# Nanobody mutations against an Actinomycetota polyketide cyclase/dehydrase

Target polyketide cyclase/dehydrase: MATLRSELAIAKPADVVWSVVVDDPIESWFPLIASSAVEGTSRTIVLQDGTKVEERIVTRDSTLRRFQYQIVGGDLPVESHLGTVDVIETSPTSSLVVYSTEIAPDAIGDVMGPAIAESLSGIRDRLE

Starting nanobody: EVQLVESGGGVVQPGGSLRLSCAASGFTFDEAAMSWVRQAPGKGPEWVSSITYSGLIILYADSVKGRFTISRDNSKNTLYLQMNSLRPEDTALYYCAKEGGILGNYDYSSQGTLVTVSS

This is the structural model for those sequences.
């Protein structure tokens, strides 16, 4: 089991950052992702190389500003996974975004770690 | 239907090398992620390596990192596993599989190829 975390401060109010995380298509800020489709709590991901990832959204809490999802199928050899995005208000005009991932087998973490870090920069770039 | 034919196994001494091949048919190979899985005598299946259809994402189990290299030739519908620095614990029946995304749910519709590492 790999445990990964990246964080980034963004000079925008928490609700603005949160709307990117939950309202925008994930490919608009996550560079490795080419496209996505959401139907209820199911999300289908296609990576830039055409790799398919099937996900289930398990938490979307606007009070906590926490979004969590799990990989449940697709083209990657996943044993277990939980992704967590938290948007934390640090002032009325600034936020801290924390993107955490628990994933097995550990080998997938080598790809996921850099991708998570780039996605946080993607959120910031989309807003700033 | 999906057909996978493994070859290249054999008996080799510790420290030796083998190159496994997997000929694929019955599906669109260049749109599929592929894996190598092995099963040692008396043990359950063990995931070894995976490669996405473009080759952009390549994954290895810790037990084989640095020694094994997965590759594919989409023009020949063929998957490869180059195994170097072989050890007795690499002795197993090796299968290729079309990746379905969940470890342990591989369809073993093929015979596999036997690799025996002994002195």
């Amino acid at each position: 089991m790999a445990t990964l975390r990246s964080e980034l401060a963004i000079a925008k109010p928490a609700d603005v950052v949160w709307s990117v995380v939950v309202d925008d298509p994930i490919e608009s800020w996550f560079p490795l992702i080419a496209s996505s489709a959401v139907e209820g709590t199911s999300r289908t991901i296609v990576l830039q190389d055409g790799t398919k990832v099937e996900e289930r959204i398990v938490t979307r809490d606007s009070t906590l500003r926490r979004f969590q999802y799990q990989i449940v199928g697709g083209d990657l050899p996943v044993e277990s996974h939980l992704g967590t995005v938290d948007v934390i208000e640090t002032s009325p005009t600034s936020s801290l975004v924390v993107y955490s991932t628990e994933i097995a087998p550990d080998a997938i973490g080598d790809v996921m770690g850099p991708a998570i870090a780039e996605s946080l920069s993607g959120i910031r770039d989309r807003l700033e | 239907e999906v057909q996978l034919v493994e070859s290249g196994g054999g008996v080799v001494q510790p420290g030796g090398s083998l190159r496994l091949s997997c000929a694929a048919s019955g599906f669109t190979f260049d749109e599929a992620a592929m894996s190598w899985v092995r099963q040692a005598p008396g043990k359950g299946p063990e995931w070894v390596s995976s490669i996405t259809y473009s080759g952009l994402i390549i994954l290895y189990a810790d037990s084989v990192k640095g020694r094994f290299t997965i590759s594919r030739d989409n023009s020949k519908n063929t998957l490869y596993l180059q195994m170097n620095s072989l050890r007795p614990e690499d002795t197993a029946l090796y299968y290729c599989a079309k990746e379905g995304g969940i470890l342990g749910n591989y369809d073993y519709s093929s015979q596999g190829t036997l690799v025996t590492v002994s002195s």

All structures and binding effects here were computed and would need experimental confirmation.

## Tyr53→Phe

The nanobody's Tyr53 lay against target Asp49 and Gly50, hydrogen-bonding to the Asp49 backbone. With phenylalanine there, predicted binding was poorer. No reliable pose emerged, but losing the tyrosine hydroxyl may have cost that bond.

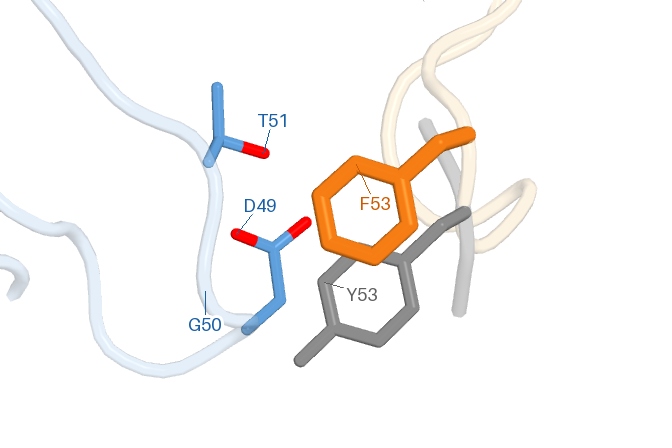
Tyr53→Phe, with the old side chain gray, the new one orange, and target Asp49, Gly50 and Thr51 blue. Throughout, dashed lines are the polar contacts of just the one model drawn; the discussion ignores those that don't recur across predictions.

## Ile57→Leu

Binder Ile57 only grazed target Leu47, Asp49 and Val111. In a word, the prediction for leucine was worse. The complex was uncertain, leaving no contacts to explain why such a modest change mattered.

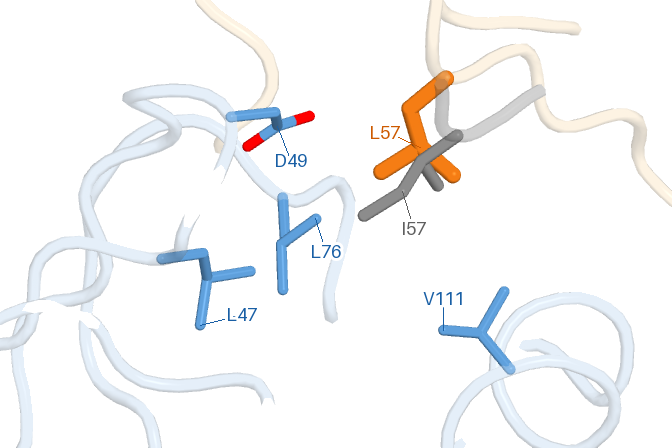
Ile57→Leu with target Leu47, Asp49, Leu76 and Val111.

## Ile57→Lys

The same lightly engaged isoleucine next became lysine, which was expected to weaken binding. No dependable pose resulted. Perhaps a charge suited the hydrophobic surroundings poorly, despite the target's nearby Asp49.

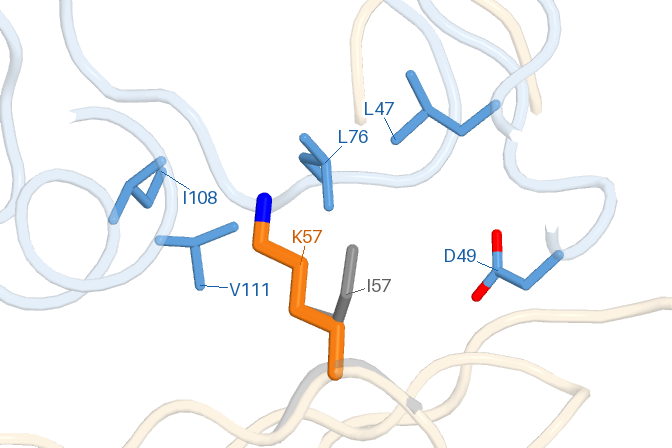
Ile57→Lys laid onto the parent's pose, with target Leu47, Asp49, Leu76, Ile108 and Val111.

## Ala33→His

Binder Ala33 rested against target Asp75. Relative to the parent, histidine was predicted to be detrimental. Its placement was unresolved, though the ring may have needed more room than was available.

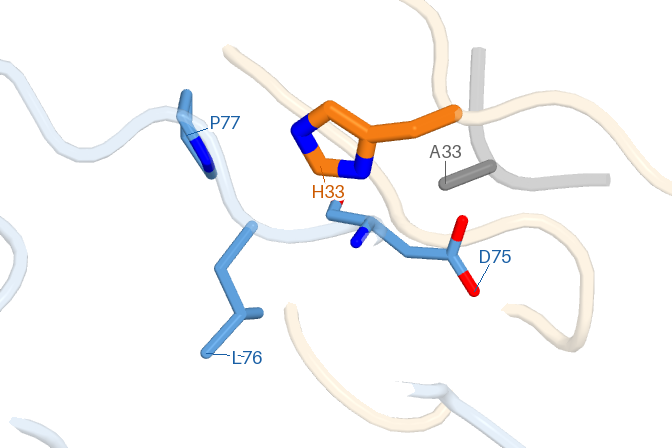
Ala33→His with target Asp75, Leu76 and Pro77.

## Ala33→Asn

Asparagine offered a smaller polar replacement for the alanine beside target Asp75. With this mutation, modelled binding was poorer than the parent's. Neither replacement gave a trustworthy pose, suggesting a preference for a very small side chain.

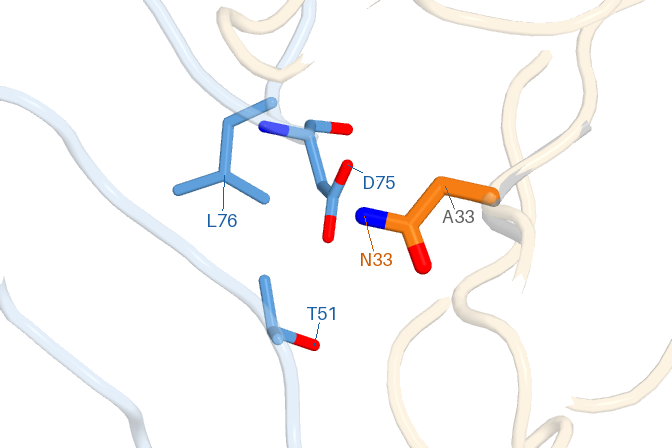
Ala33→Asn laid onto the parent's pose, with target Thr51, Asp75 and Leu76.

## Tyr53→Phe/Gly100→Leu

This design changed both binder Tyr53, which contacted target Asp49 and Gly50, and binder Gly100, which brushed target Gly74. The computed verdict, in a word, was worse. The nanobody had no convincing placement, and since Tyr53→Phe was unfavorable alone, leucine's effect remained unknown.

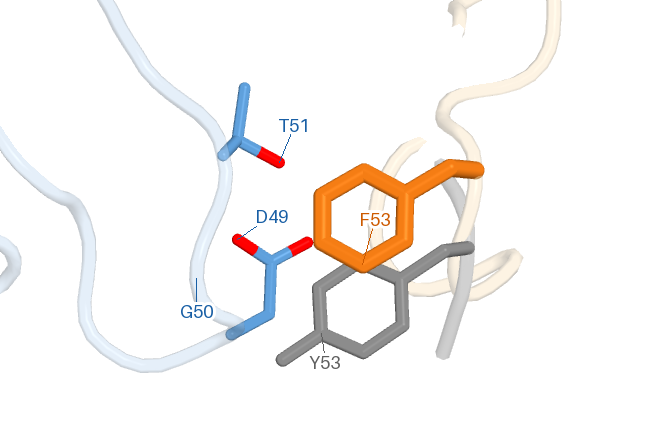
Tyr53→Phe with target Asp49, Gly50 and Thr51.

## Ser54→Lys/Leu56→Lys

Binder Ser54 hydrogen-bonded to target Asp49, while binder Leu56 leaned on it. Two lysines were expected to weaken binding. No clear pose emerged, but losing the original contacts may have outweighed any attraction to the aspartate.

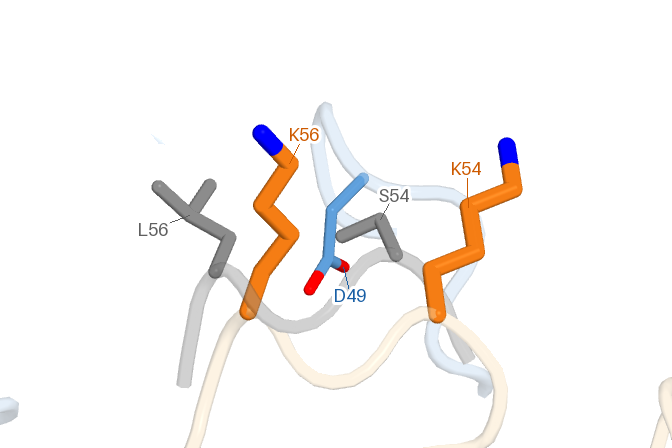
Ser54→Lys/Leu56→Lys with target Asp49.

## Thr52→Trp/Ser54→His

Binder Thr52 and Ser54 both hydrogen-bonded to target Asp49, and the threonine also touched target Thr51. The paired mutations were predicted to be detrimental, so the starting design remained the parent. The geometry was uncertain, though two rings plausibly crowded a site that had accommodated small hydroxyl-bearing residues.

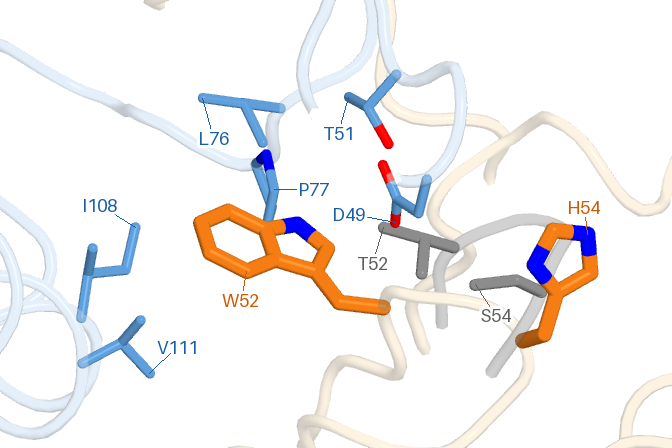
Thr52→Trp/Ser54→His with target Asp49, Thr51, Leu76, Pro77, Ile108 and Val111.

## Leu59→Ile/Ile102→Phe

Binder Leu59 sat against target Pro77 and the helical residues Ala107 and Ile108, while binder Ile102 touched only target Val72. With both mutations made, predicted binding was far better, and this design became the parent.

Ile59 kept the same partners, whereas Phe102 spread across target Ile71, Val72, Gly73, Val78 and Glu79. Elsewhere, binder Tyr53 traded its bond to the target's Asp49 backbone for bonds from its own backbone to Asp49 and Thr51, and binder Trp47 lost touch with target Pro77 and Pro105. The ring's broader coverage of a mostly strand surface was a plausible source of the gain, but neither mutation was tried alone.

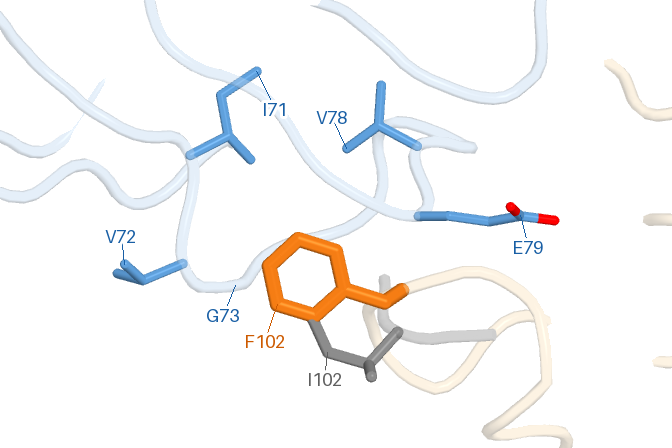
Ile102→Phe with target Ile71, Val72, Gly73, Val78 and Glu79.

## Ser50→Val

Binder Ser50 lay against target Pro77. Summed up in a word, the prediction for valine was worse. It still touched the proline, but the pose shifted. Binder Trp47 and Ile59 gained packing, while binder Tyr53 and Ser54 lost their backbone hydrogen bonds to the target. The branched side chain may have nudged the nanobody out of alignment.

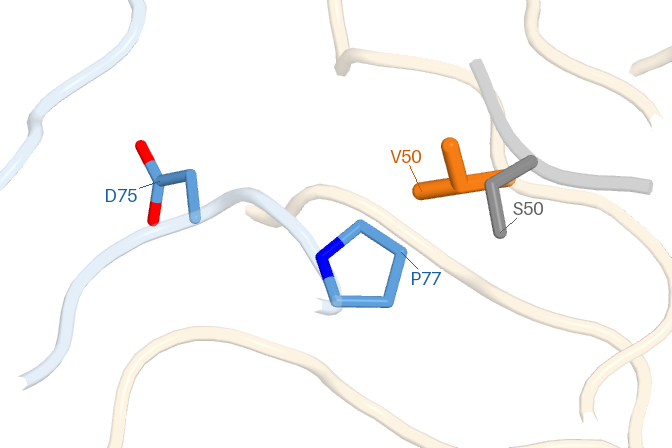
Ser50→Val with target Asp75 and Pro77.

## Ile57→Tyr

In this parent, binder Ile57 nestled against target Val111. Tyrosine was expected to weaken binding greatly, and it yielded no credible pose. Together with the leucine and lysine results, this suggested that isoleucine's particular shape mattered as well as its hydrophobicity.

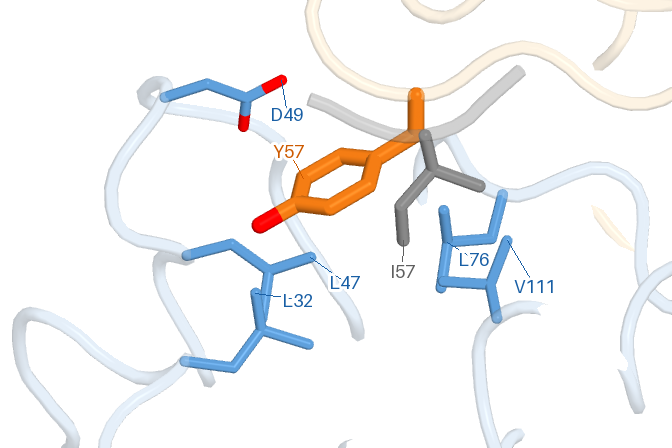
Ile57→Tyr with target Leu32, Leu47, Asp49, Leu76 and Val111.

## Tyr53→Pro

Binder Tyr53 bonded through its backbone to target Asp49 and Thr51, touched Gly50, Thr51 and Asp75, and also hydrogen-bonded to Asp75. Proline was predicted to be highly detrimental relative to the parent.

It only skimmed target Asp49 and Thr51, and binder Leu56 lost its contact with target Leu47 and its backbone bond to Asp49. Proline lacks both a backbone NH and an aromatic ring, which probably undermined the loop's grip.

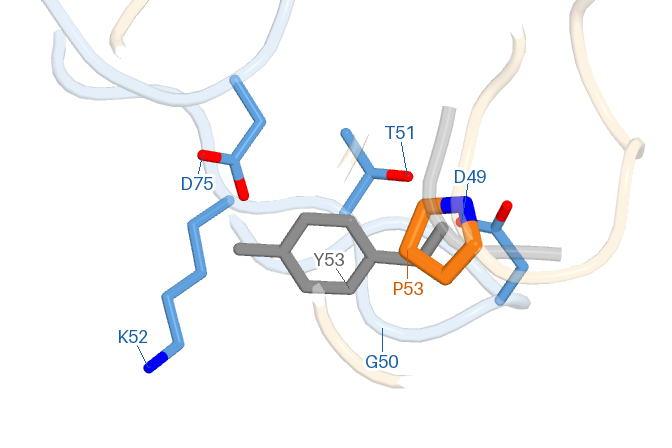
Tyr53→Pro with target Asp49, Gly50, Thr51, Lys52 and Asp75.

## Gly100→Lys

Binder Gly100 had no consistent contact with the target. With lysine there, predicted binding was better, and the mutation was carried forward. Lys100 scarcely reached target Gly74, so contacts did not explain the gain. Longer-range attraction to the acidic target or a less flexible loop might have contributed.

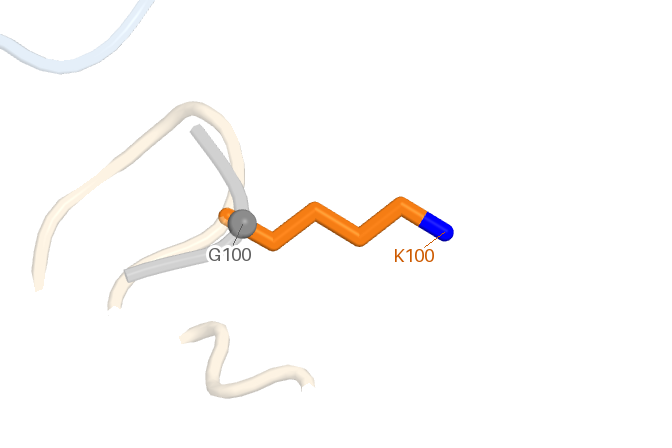
Gly100→Lys, with no target residue close enough to be drawn.

## Ser54→Lys

Binder Ser54 now touched target Asp49 and bonded to it through the binder's backbone. In a word, the prediction for lysine was better, and this design became the parent.

Lys54 preserved both contacts and probably added favorable charge near the aspartate. The earlier design containing this mutation had a different parent and also replaced binder Leu56, either of which could account for its opposite outcome.

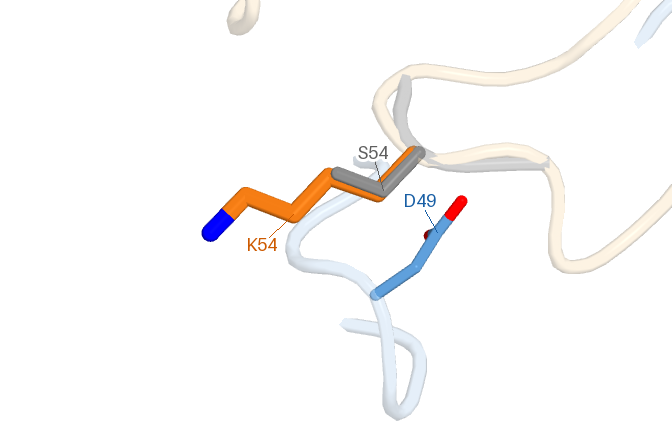
Ser54→Lys with target Asp49.

## Ile59→Phe/Phe102→Trp

Binder Ile59 contacted target Pro77, Ala107 and Ile108, while binder Phe102 covered target Ile71, Val72, Val78 and Glu79. Enlarging both was expected to weaken binding sharply.

Phe59 gained target Leu76 and Val111 but lost Ala107. Trp102 added target Ser80 and a hydrogen bond to the Val72 backbone. Meanwhile, binder Leu103 lost target Val78, and binder Asp62 approached the like-charged target Asp110. Crowding and repulsion may have outweighed the added contacts, though neither mutation could be singled out.

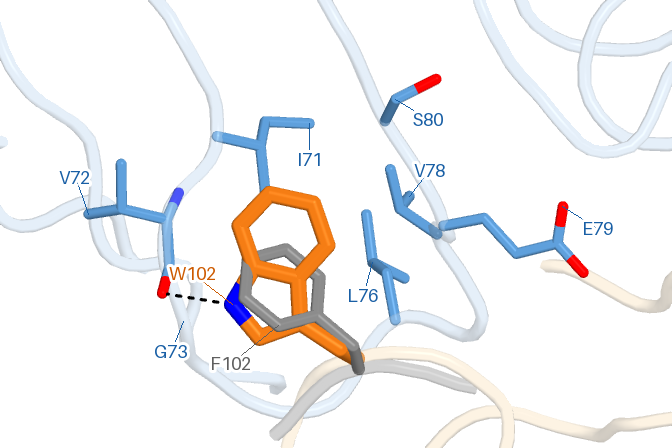
Phe102→Trp with target Ile71, Val72, Gly73, Leu76, Val78, Glu79 and Ser80.

## Thr52→Tyr/Gly101→Thr

Binder Thr52 hydrogen-bonded to target Asp49 and touched Thr51, and binder Gly101 shared a backbone-to-backbone bond with target Gly74. Against the parent, this pair was predicted to be strongly detrimental. No reliable complex emerged, but either larger side chain could have disrupted a close approach.

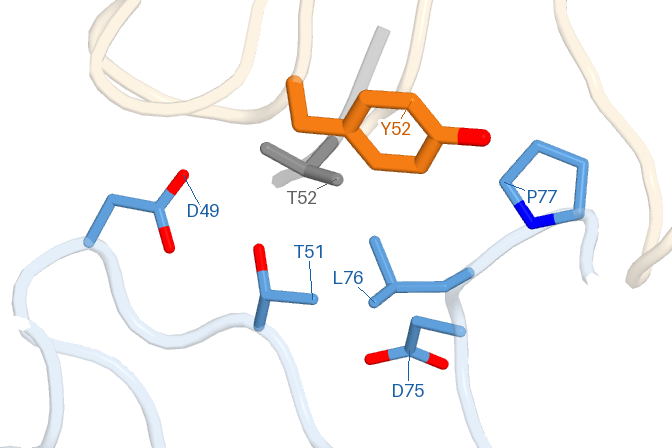
Thr52→Tyr with target Asp49, Thr51, Asp75, Leu76 and Pro77.

## Ile59→Asn

Binder Ile59 bridged target Pro77 and the helix bearing Ala107 and Ile108. With asparagine substituted, modelled binding was far poorer. Asn59 kept the helix contacts but lost the proline, and binder Leu103 lost target Val78. A polar amide was probably a poor match for this nonpolar patch.

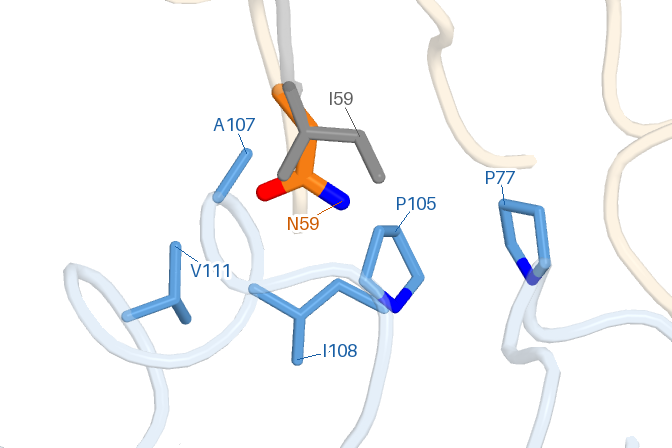
Ile59→Asn with target Pro77, Pro105, Ala107, Ile108 and Val111.

## Ser50→Leu

Binder Ser50, still against target Pro77, became leucine. The prediction, in short, was far worse. Leu50 retained that contact and binder Glu99 gained it, but binder Ile59 lost it. Binder Gly101 also lost its bond to target Gly74, and binder Leu103 its packing against target Val78. As with valine, extra bulk seemed to disturb contacts elsewhere.

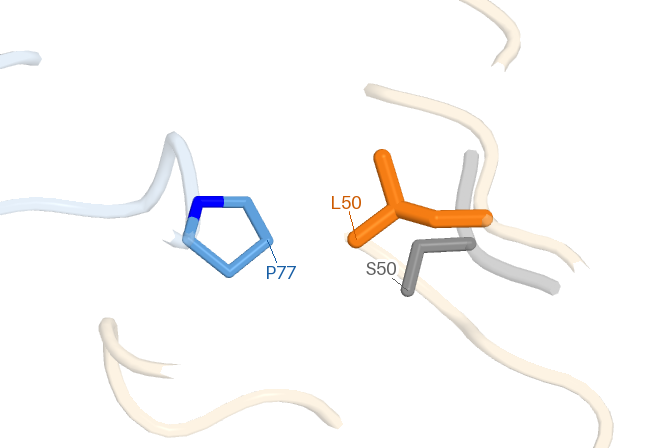
Ser50→Leu with target Pro77.

## Ser54→Lys/Leu59→Ile/Gly100→Lys/Ile102→Phe

The best design carried these four mutations and was predicted to bind far better than the start, with a confidently modelled interface.

Its sequence: EVQLVESGGGVVQPGGSLRLSCAASGFTFDEAAMSWVRQAPGKGPEWVSSITYKGLIIIYADSVKGRFTISRDNSKNTLYLQMNSLRPEDTALYYCAKEKGFLGNYDYSSQGTLVTVSS

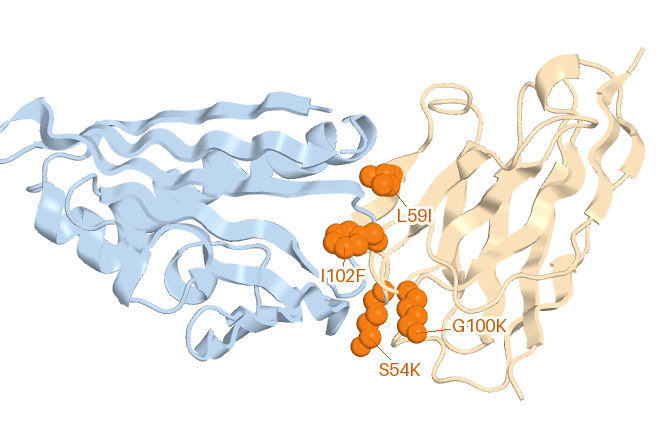
The whole final complex, with the target pale blue, the binder pale orange and the side chains that differ from the start as orange spheres.

## What this target wants from a binder

Around target Asp49 and Thr51, the predictions favored a hydrogen-bond network from binder residues 52 to 56, much of it made by backbone. The preferred side chains were a small hydroxyl-bearing Thr52, an aromatic Tyr53 with its hydroxyl, a positive Lys54 and a hydrophobic Leu56.

They also favored branched, nonpolar binder residues along the target helix, with Ile57 against target Val111 and Ile59 spanning target Pro77, Ala107 and Ile108. Along target residues 71 to 79, the best binder used Phe102 for broad packing and Gly101 and Leu103 for backbone bonds. Its Lys100 helped without firm contact, and its Lys65 formed a salt bridge with target Asp110.

The predictions disfavored larger residues at binder positions 33 and 50, proline or phenylalanine at 53, every replacement tried at 57, and asparagine at 59. Pairs that put a large ring at 52, lysines at both 54 and 56, or more bulk at both 59 and 102 than isoleucine and phenylalanine also fared poorly.